# Side-chain replacements in a minibinder for a Zn-ribbon OB-fold protein

The target is a Zn-ribbon domain-containing OB-fold protein from Burkholderiaceae, or possibly one domain of it.

Target sequence: MFVPREEGVALLTSCCDACGQVFFPRRQQCLKCGGATRDTEVGPAGRLFSFSTVHMPTVHFKPPYSVGLIELDDGLRIFSPISREEGQAFAVGMPMHARPRVLWTDESGEVDGFEFVPA

Starting minibinder: NRKRRRRVFDYEDPGGQVLLSVELPDELVELAEEVVERLEEAESDEEIDEIVYQAMRQTLEEHRDDFDPDDIDSYMYFLAGLKVIFLARRRQ

The predicted pose of the binder on its target:
């Protein structure tokens, strides 16, 4: 789904040859028009389109934790964990940057993923 | 305890992009569908927040012991996703 790059994280996407719709994760057929797709990448830059902080526990995430909808090039929107340093605030429209993150650790080891943070 | 039927529930934006995807027991998918129906009718950010808050609270109070903890975790995360998506839709 993603690969580390020197600049952060590249998200592995598909782009429809006929209509230009972008998909994450990758697909071989366009959901919009049925056409063939080609492999593309997006990120690590994006902007925060929407966010919320969750105050209820899950198995793997101790509250409070934040999540957001990130808008990337060509209108692709992805749902992602987000984090910030103390003293920063999230704001709709702010620049964000994808970076690698260990999402949690369980009996099988570390579960690797990515997050977006203020750029 | 017995074999539970499972299915993938995808939530798409109006343009057909899948924004969230989760595999859950049918019973949790039915709850997710009810939450989506309520969110579609919400008229404010505060209503969206309250609908999702109450769905999360109900899950922890009424359903947590009836399902695999990983399925509860996935469902709770999916509800968080619905919240951010519907807040975003109101700005468009």

All structures and binding effects here are model predictions, and experiments might show something different.

## Variant 1: V84L

What happens when V84, in the binder's third helix, becomes leucine?

Result: The variant ranks lower than the starting design. V84 packs against target S50, F51, S52, V67 and F79, and its backbone hydrogen-bonds to S50. With leucine, the model cannot place the binder reliably, suggesting that this site is too snug for a longer side chain.

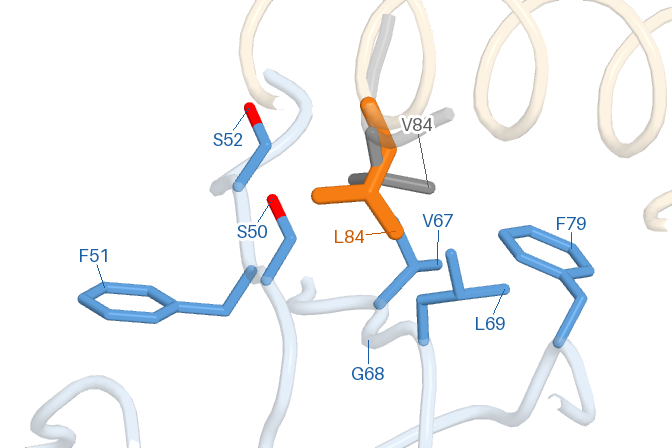
V84L beside target S50, F51, S52, V67 and F79, with the old side chain gray, the new one orange and target residues blue. Here and below, any dashes link polar atoms that lie close in one sampled model; a bond that most other predictions lack is treated as absent in the text.

## Variant 2: G81S and L87I

How does the starting design respond to G81S and L87I, both in helix 3?

Result: The pair is predicted to diminish binding. Originally G81 only grazes target F79, and L87 grazes target S50. The variant's placement is uncertain, so neither a new side chain at 81 nor the branching of isoleucine can be singled out.

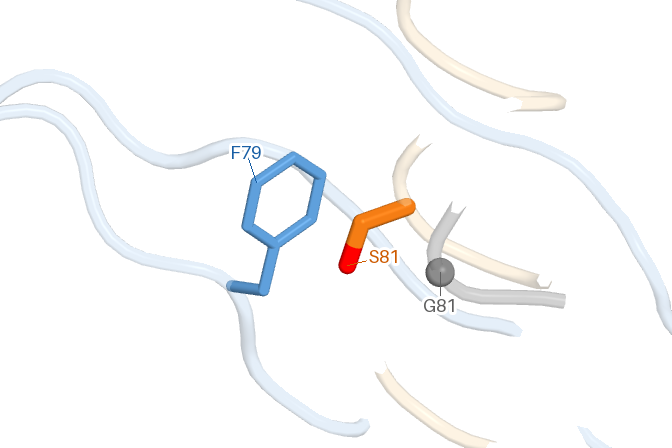
G81S beside target F79.

## Variant 3: V18R, L60A and Y77K

What follows from combining V18R in a loop, L60A in helix 2 and Y77K in helix 3?

Result: The ranking is about the same, and the starting design stays. R18 lies near the like charge of target R27, A60 gives up leucine's packing on target M56 and P57, and K77 retains target F61 but loses V67 and F79. Binder P69 gains contact with target V59. These mostly unfavorable changes do not explain the level outcome.

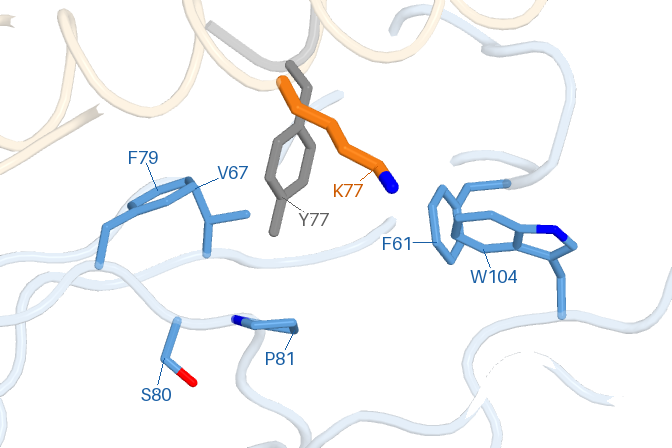
Y77K with target F61, V67, F79 and W104.

## Variant 4: G81F

What does phenylalanine do in place of the helix 3 glycine at 81?

Result: The modelled interface deteriorates. Glycine's light touch on target F79 gives way to an unreliable binding arrangement. Together with the serine-containing variant, this suggests little room for a side chain here.

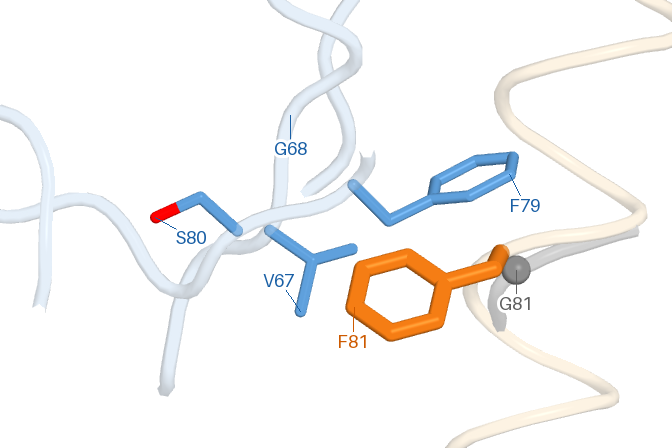
G81F with target V67, G68, F79 and S80.

## Variant 5: A80Y

How does tyrosine compare with alanine at position 80 of helix 3?

Result: A80Y ranks lower. Alanine just reaches target V54, V67 and F79, while tyrosine leaves the model unsure where the binder sits. Its rigid ring and polar tip may fit poorly among these hydrophobic residues.

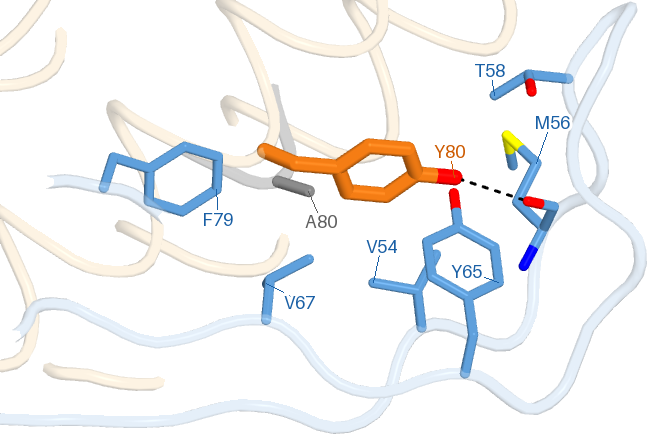
A80Y with target V54, Y65, V67 and F79.

## Variant 6: L87K

What is the effect of L87K, toward the end of helix 3?

Result: Lysine is predicted to boost binding, and this becomes the best design so far. Leucine brushes target S50, whereas lysine brushes both S50 and S52. A flexible, polar side chain plausibly suits these serines better, although such faint contacts offer only a partial explanation.

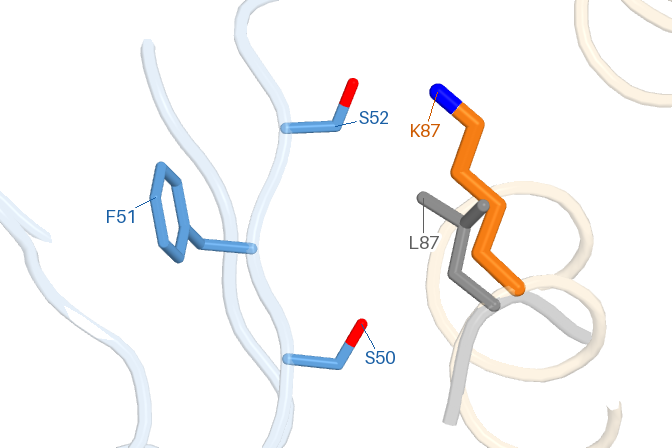
L87K with target S50, F51 and S52.

## Variant 7: L19I and K83M

With K87 in place, what comes of L19I in strand 2 and K83M in helix 3?

Result: The modelled interface improves, and both replacements carry forward. I19 has looser contact with target R77 than leucine does. M83 packs on target S52 in place of lysine's hydrogen bond, and binder K87 now bonds to that serine. Binder Y53 gains packing and a hydrogen bond to the backbone of target H55, while binder M76 loses target M56 and binder V84 loses target L69. The new hydrogen bonds may outweigh the losses, but neither replacement is tested alone.

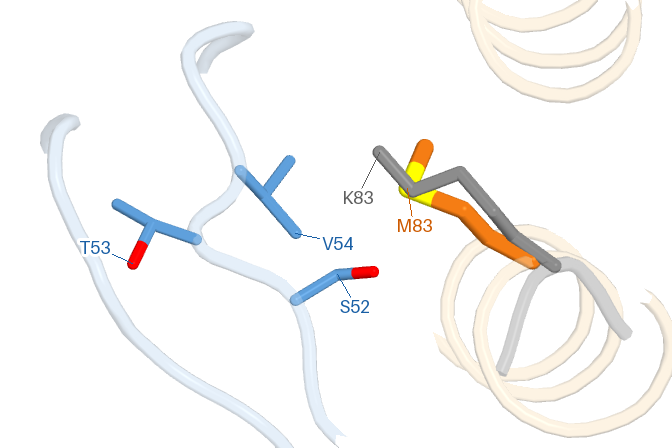
K83M with target S52, T53 and V54.

## Variant 8: Q17N

What happens when the binder's loop residue Q17 is shortened to asparagine?

Result: Predicted binding diminishes sharply. Glutamine packs on target L76 and hydrogen-bonds to the backbone of target R77, but asparagine merely skims target Q21. Both carry an amide, so the missing methylene probably leaves it short of its partner.

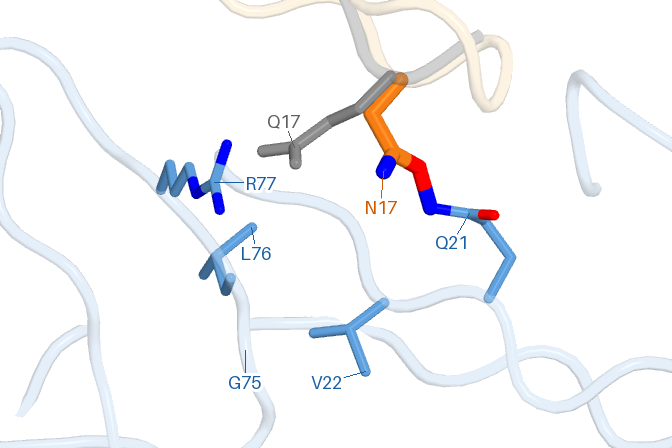
Q17N with target Q21, L76 and R77.

## Variant 9: D70E and V84A

How do D70E and V84A, both in helix 3, fare together?

Result: This variant ranks far lower than the best design so far. D70 has only marginal contact with target H60, whereas V84 sits among target S50, F51, S52, V67, G68 and F79. The variant has no dependable placement. Underfilling the valine site is the likelier cause, though E70 may contribute.

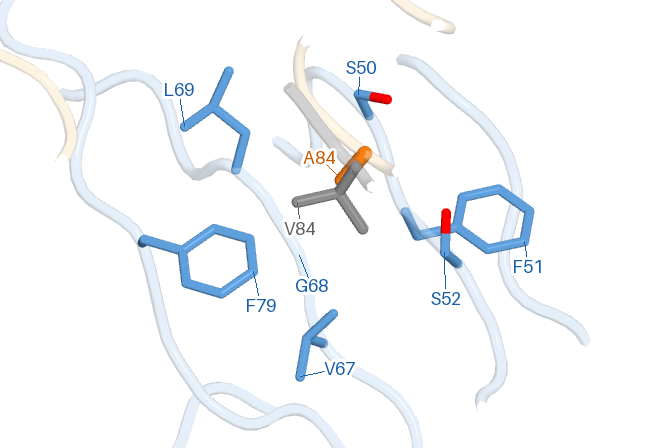
V84A with target S50, F51, S52, V67 and F79.

## Variant 10: Y53F and R91E

What follows from Y53F in helix 2 together with R91E in helix 3?

Result: The modelled interface deteriorates severely. Lacking tyrosine's hydroxyl, F53 loses the hydrogen bond to the backbone of target H55, and of target V54, H55 and M56 it packs only on V54. E91 loses arginine's bond to the backbone of target F49 and scarcely reaches target V92. Each replacement removes a hydrogen-bond donor, so both may matter.

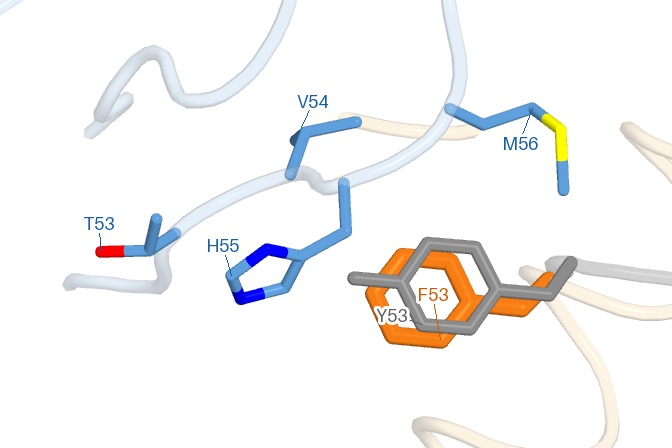
Y53F with target V54, H55 and M56.

## Variant 11: A88L

What does leucine do in place of A88 in helix 3?

Result: A88L is predicted to diminish binding greatly. Leucine keeps alanine's contact with target F49 and adds S50, and binder Q17 gains a bond to the backbone of target G75. However, binder M83 and V84 stop packing on target S52, and binder Y53 stops packing on target H55. The extra bulk may lever the helix out of position.

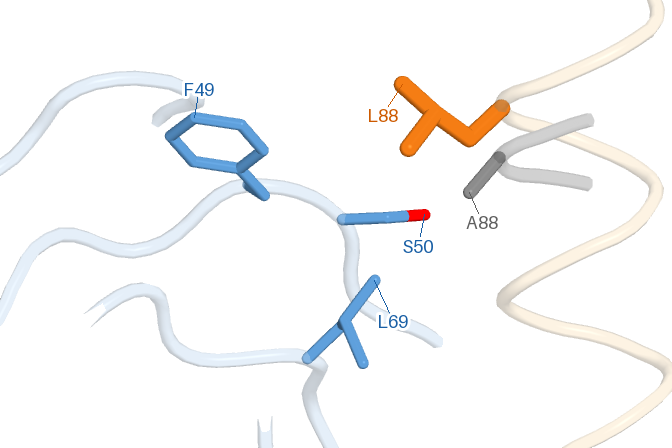
A88L with target F49, S50 and L69.

## Variant 12: R91M

How does methionine compare with R91 at the end of helix 3?

Result: It ranks lower. Methionine preserves the packing on target V92 but cannot donate arginine's hydrogen bond to the backbone of target F49. The glutamate-containing variant also loses this bond, which supports the need for a long donor here.

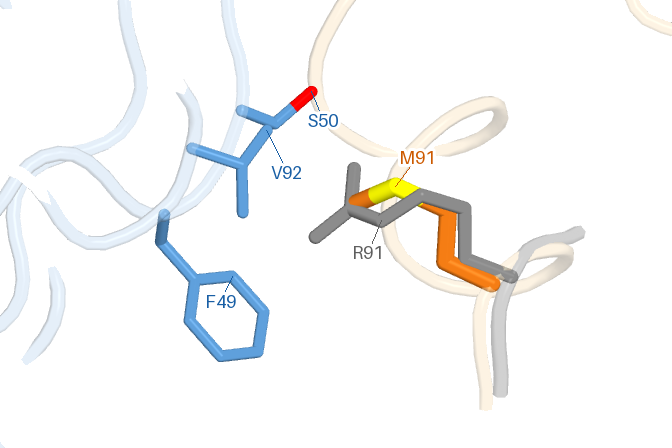
R91M with target F49, S50 and V92.

## Variant 13: R57I, A80Y and V84Y

What comes of R57I in helix 2 combined with A80Y and V84Y in helix 3?

Result: Predicted binding is greatly diminished. R57 lightly touches target M56, while A80 and V84 both face target V67 and F79. The model finds no convincing arrangement for the variant. Crowding by the tyrosines is plausible, since A80Y also ranks lower alone, but the shares cannot be separated.

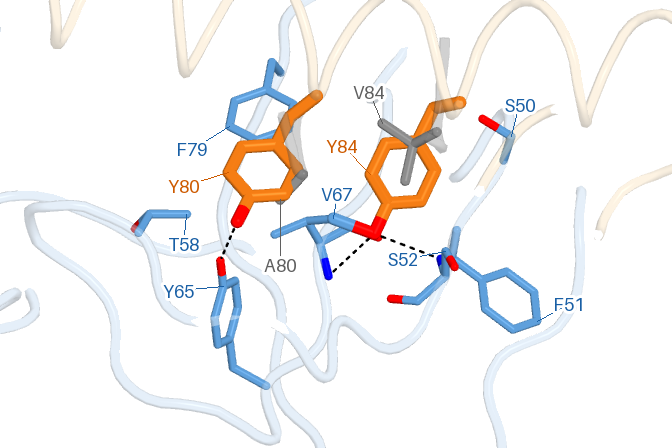
V84Y and A80Y with target S50, F51, S52, Y65, V67 and F79.

## Variant 14: A80L

What happens when position 80 of helix 3 takes leucine?

Result: The variant ranks higher and becomes the best design so far. Where alanine makes only glancing contacts, leucine packs on target V54, Y65 and F79. This apparently outweighs binder M56 losing target V54 and binder D73 losing its packing and hydrogen bond with target V59. The site seems to have room for a medium aliphatic side chain, though not for tyrosine.

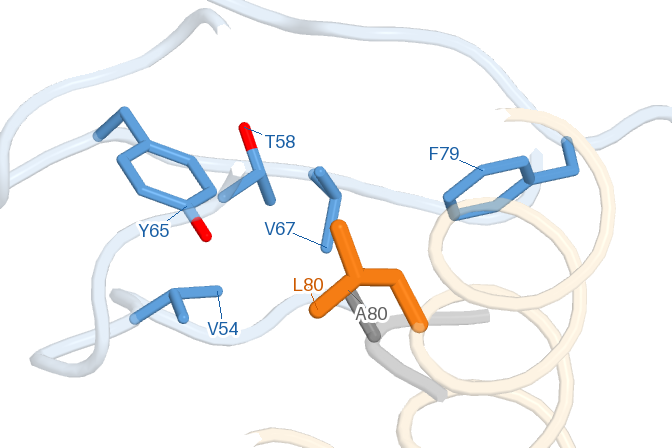
A80L with target V54, Y65, V67 and F79.

## Variant 15: M56Q and L60Y

With L80 retained, how do M56Q and L60Y in helix 2 fare?

Result: The modelled interface deteriorates markedly. Binder Q56 still packs on target M56, but Y60 loses leucine's light contact with target P57 and V59. Although binder D73 regains target V59, binder Y53 loses its packing on target V54 and H55 and its hydrogen bond. Either replacement might shift helix 2 enough to dislodge that tyrosine.

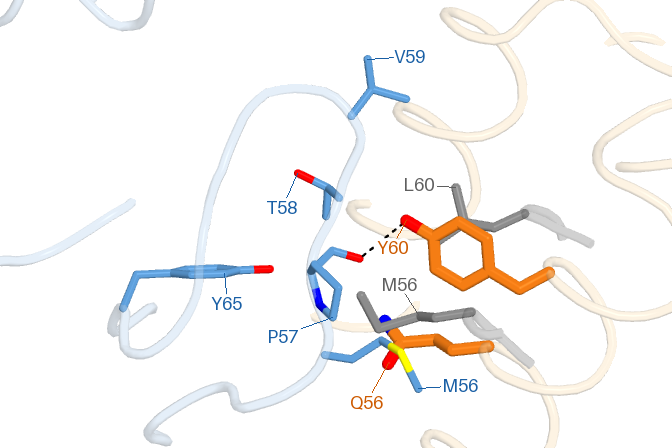
M56Q and L60Y with target M56, P57 and V59.

## Variant 16: R2P, D10E and M76Q

What is the effect of R2P in the opening loop, D10E in strand 1 and M76Q in helix 3?

Result: Together they are predicted to boost binding, and all three carry forward. Position 2 has no lasting target contact either way. E10 forms a salt bridge with target R27 that the shorter aspartate lacks. Q76 trades methionine's packing on target T58 for light contact with P57, T58 and V59. Binder Q17 gains packing and hydrogen bonds with target R77, while binder D13 loses its salt bridge to R77 and binder L80 loses target F79. The gains at E10 and Q17 could explain the outcome, but no replacement is isolated.

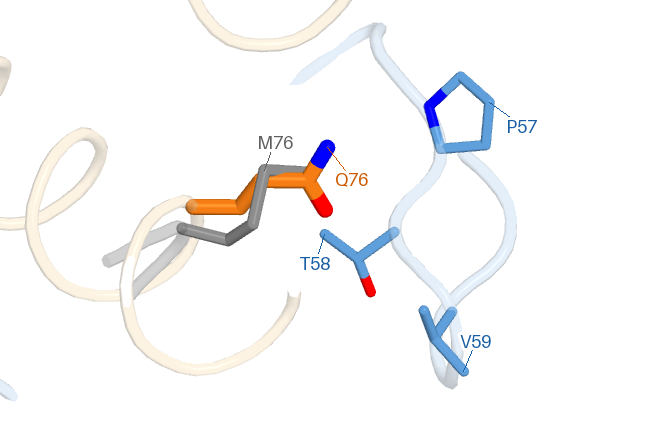
M76Q with target P57, T58 and V59.

## Variant 17: E12L and V84Y

What follows from E12L in strand 1 together with V84Y in helix 3?

Result: The pair ranks much lower. E12 has no persistent target contact, whereas V84 nestles against target F51, V67, G68, L69 and F79. Once again the binder's placement becomes uncertain. Tyrosine probably overfills the site, though an effect of L12 cannot be excluded.

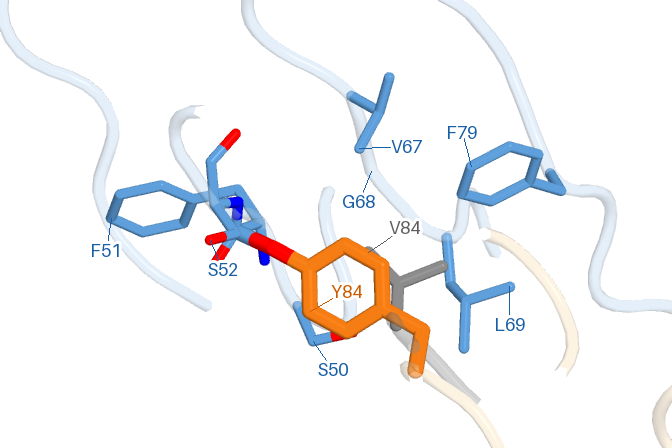
V84Y with target F51, V67, G68, L69 and F79.

## Variant 18: Y77M

How does methionine compare with Y77 in helix 3?

Result: Predicted binding is essentially unchanged, so Y77 stays. Tyrosine packs on target F79, and methionine on target T58 and F61 instead. Binder L80 regains F79 as binder L20 loses it. The exchanges seem to balance, consistent with the tolerance of the earlier lysine-containing variant.

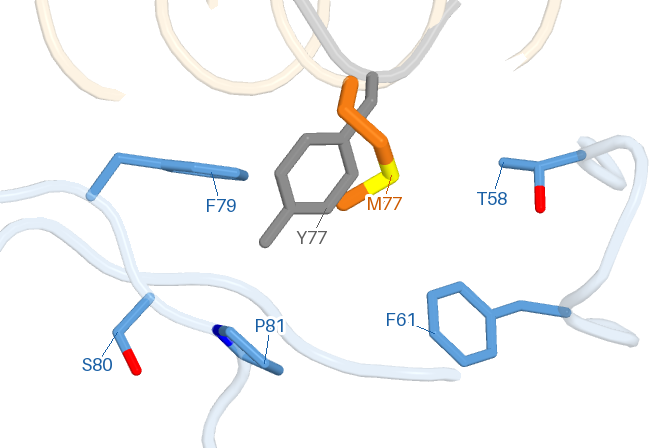
Y77M with target T58, F61 and F79.

## Variant 19: E43Q

What happens when the binder's loop residue E43 loses its charge by becoming glutamine?

Result: The ranking holds about level, and E43 stays. Neither side chain makes sustained contact with the target, which probably explains the indifference.

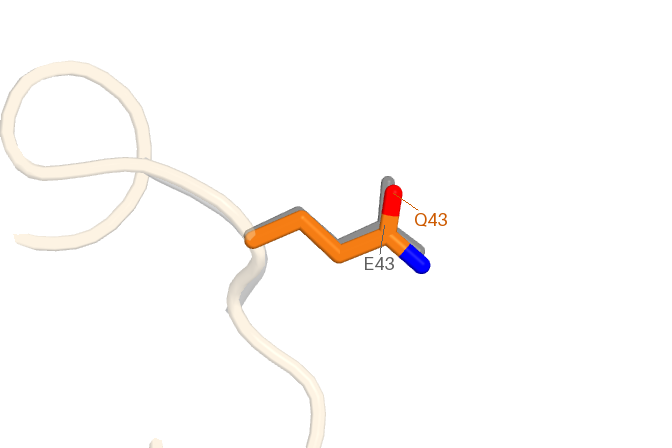
E43Q, with no target residue near enough to be drawn.

## What the predictions favor for this target

The best design overall is variant 16, which carries R2P, D10E, L19I, M76Q, A80L, K83M and L87K. It ranks far higher than the start, and its interface is predicted with confidence.

Final sequence: NPKRRRRVFEYEDPGGQVILSVELPDELVELAEEVVERLEEAESDEEIDEIVYQAMRQTLEEHRDDFDPDDIDSYQYFLLGLMVIFKARRRQ

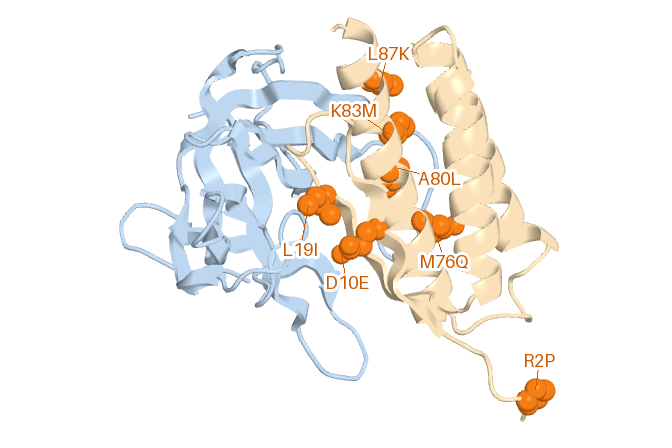
The final complex, with the target pale blue, the binder pale orange and side chains that differ from the start as orange spheres.

The predictions favor a closely fitted helix 3 against the target's strands. On the binder, that means valine at 84 against target F51, V67, L69 and F79, leucine at 80 against target V54 and Y65, alanine at 88 against target F49, and glycine at 81.

Around this core they favor polar side chains with enough reach: binder Q17 to target R77, Y53 to the backbone of target H55, K87 to target S52 and R91 to the backbone of target F49. Binder E10 pairs with target R27. The evidence for Y53 and E10 is less direct, as it comes from combined replacements.

The predictions argue against enlarging binder positions 81, 84 or 88, putting tyrosine at 80, shortening Q17 or removing the donor at 91. Shrinking V84 and changing M56 and L60 together also look risky, while positions 43 and 77 appear tolerant of the replacements tried.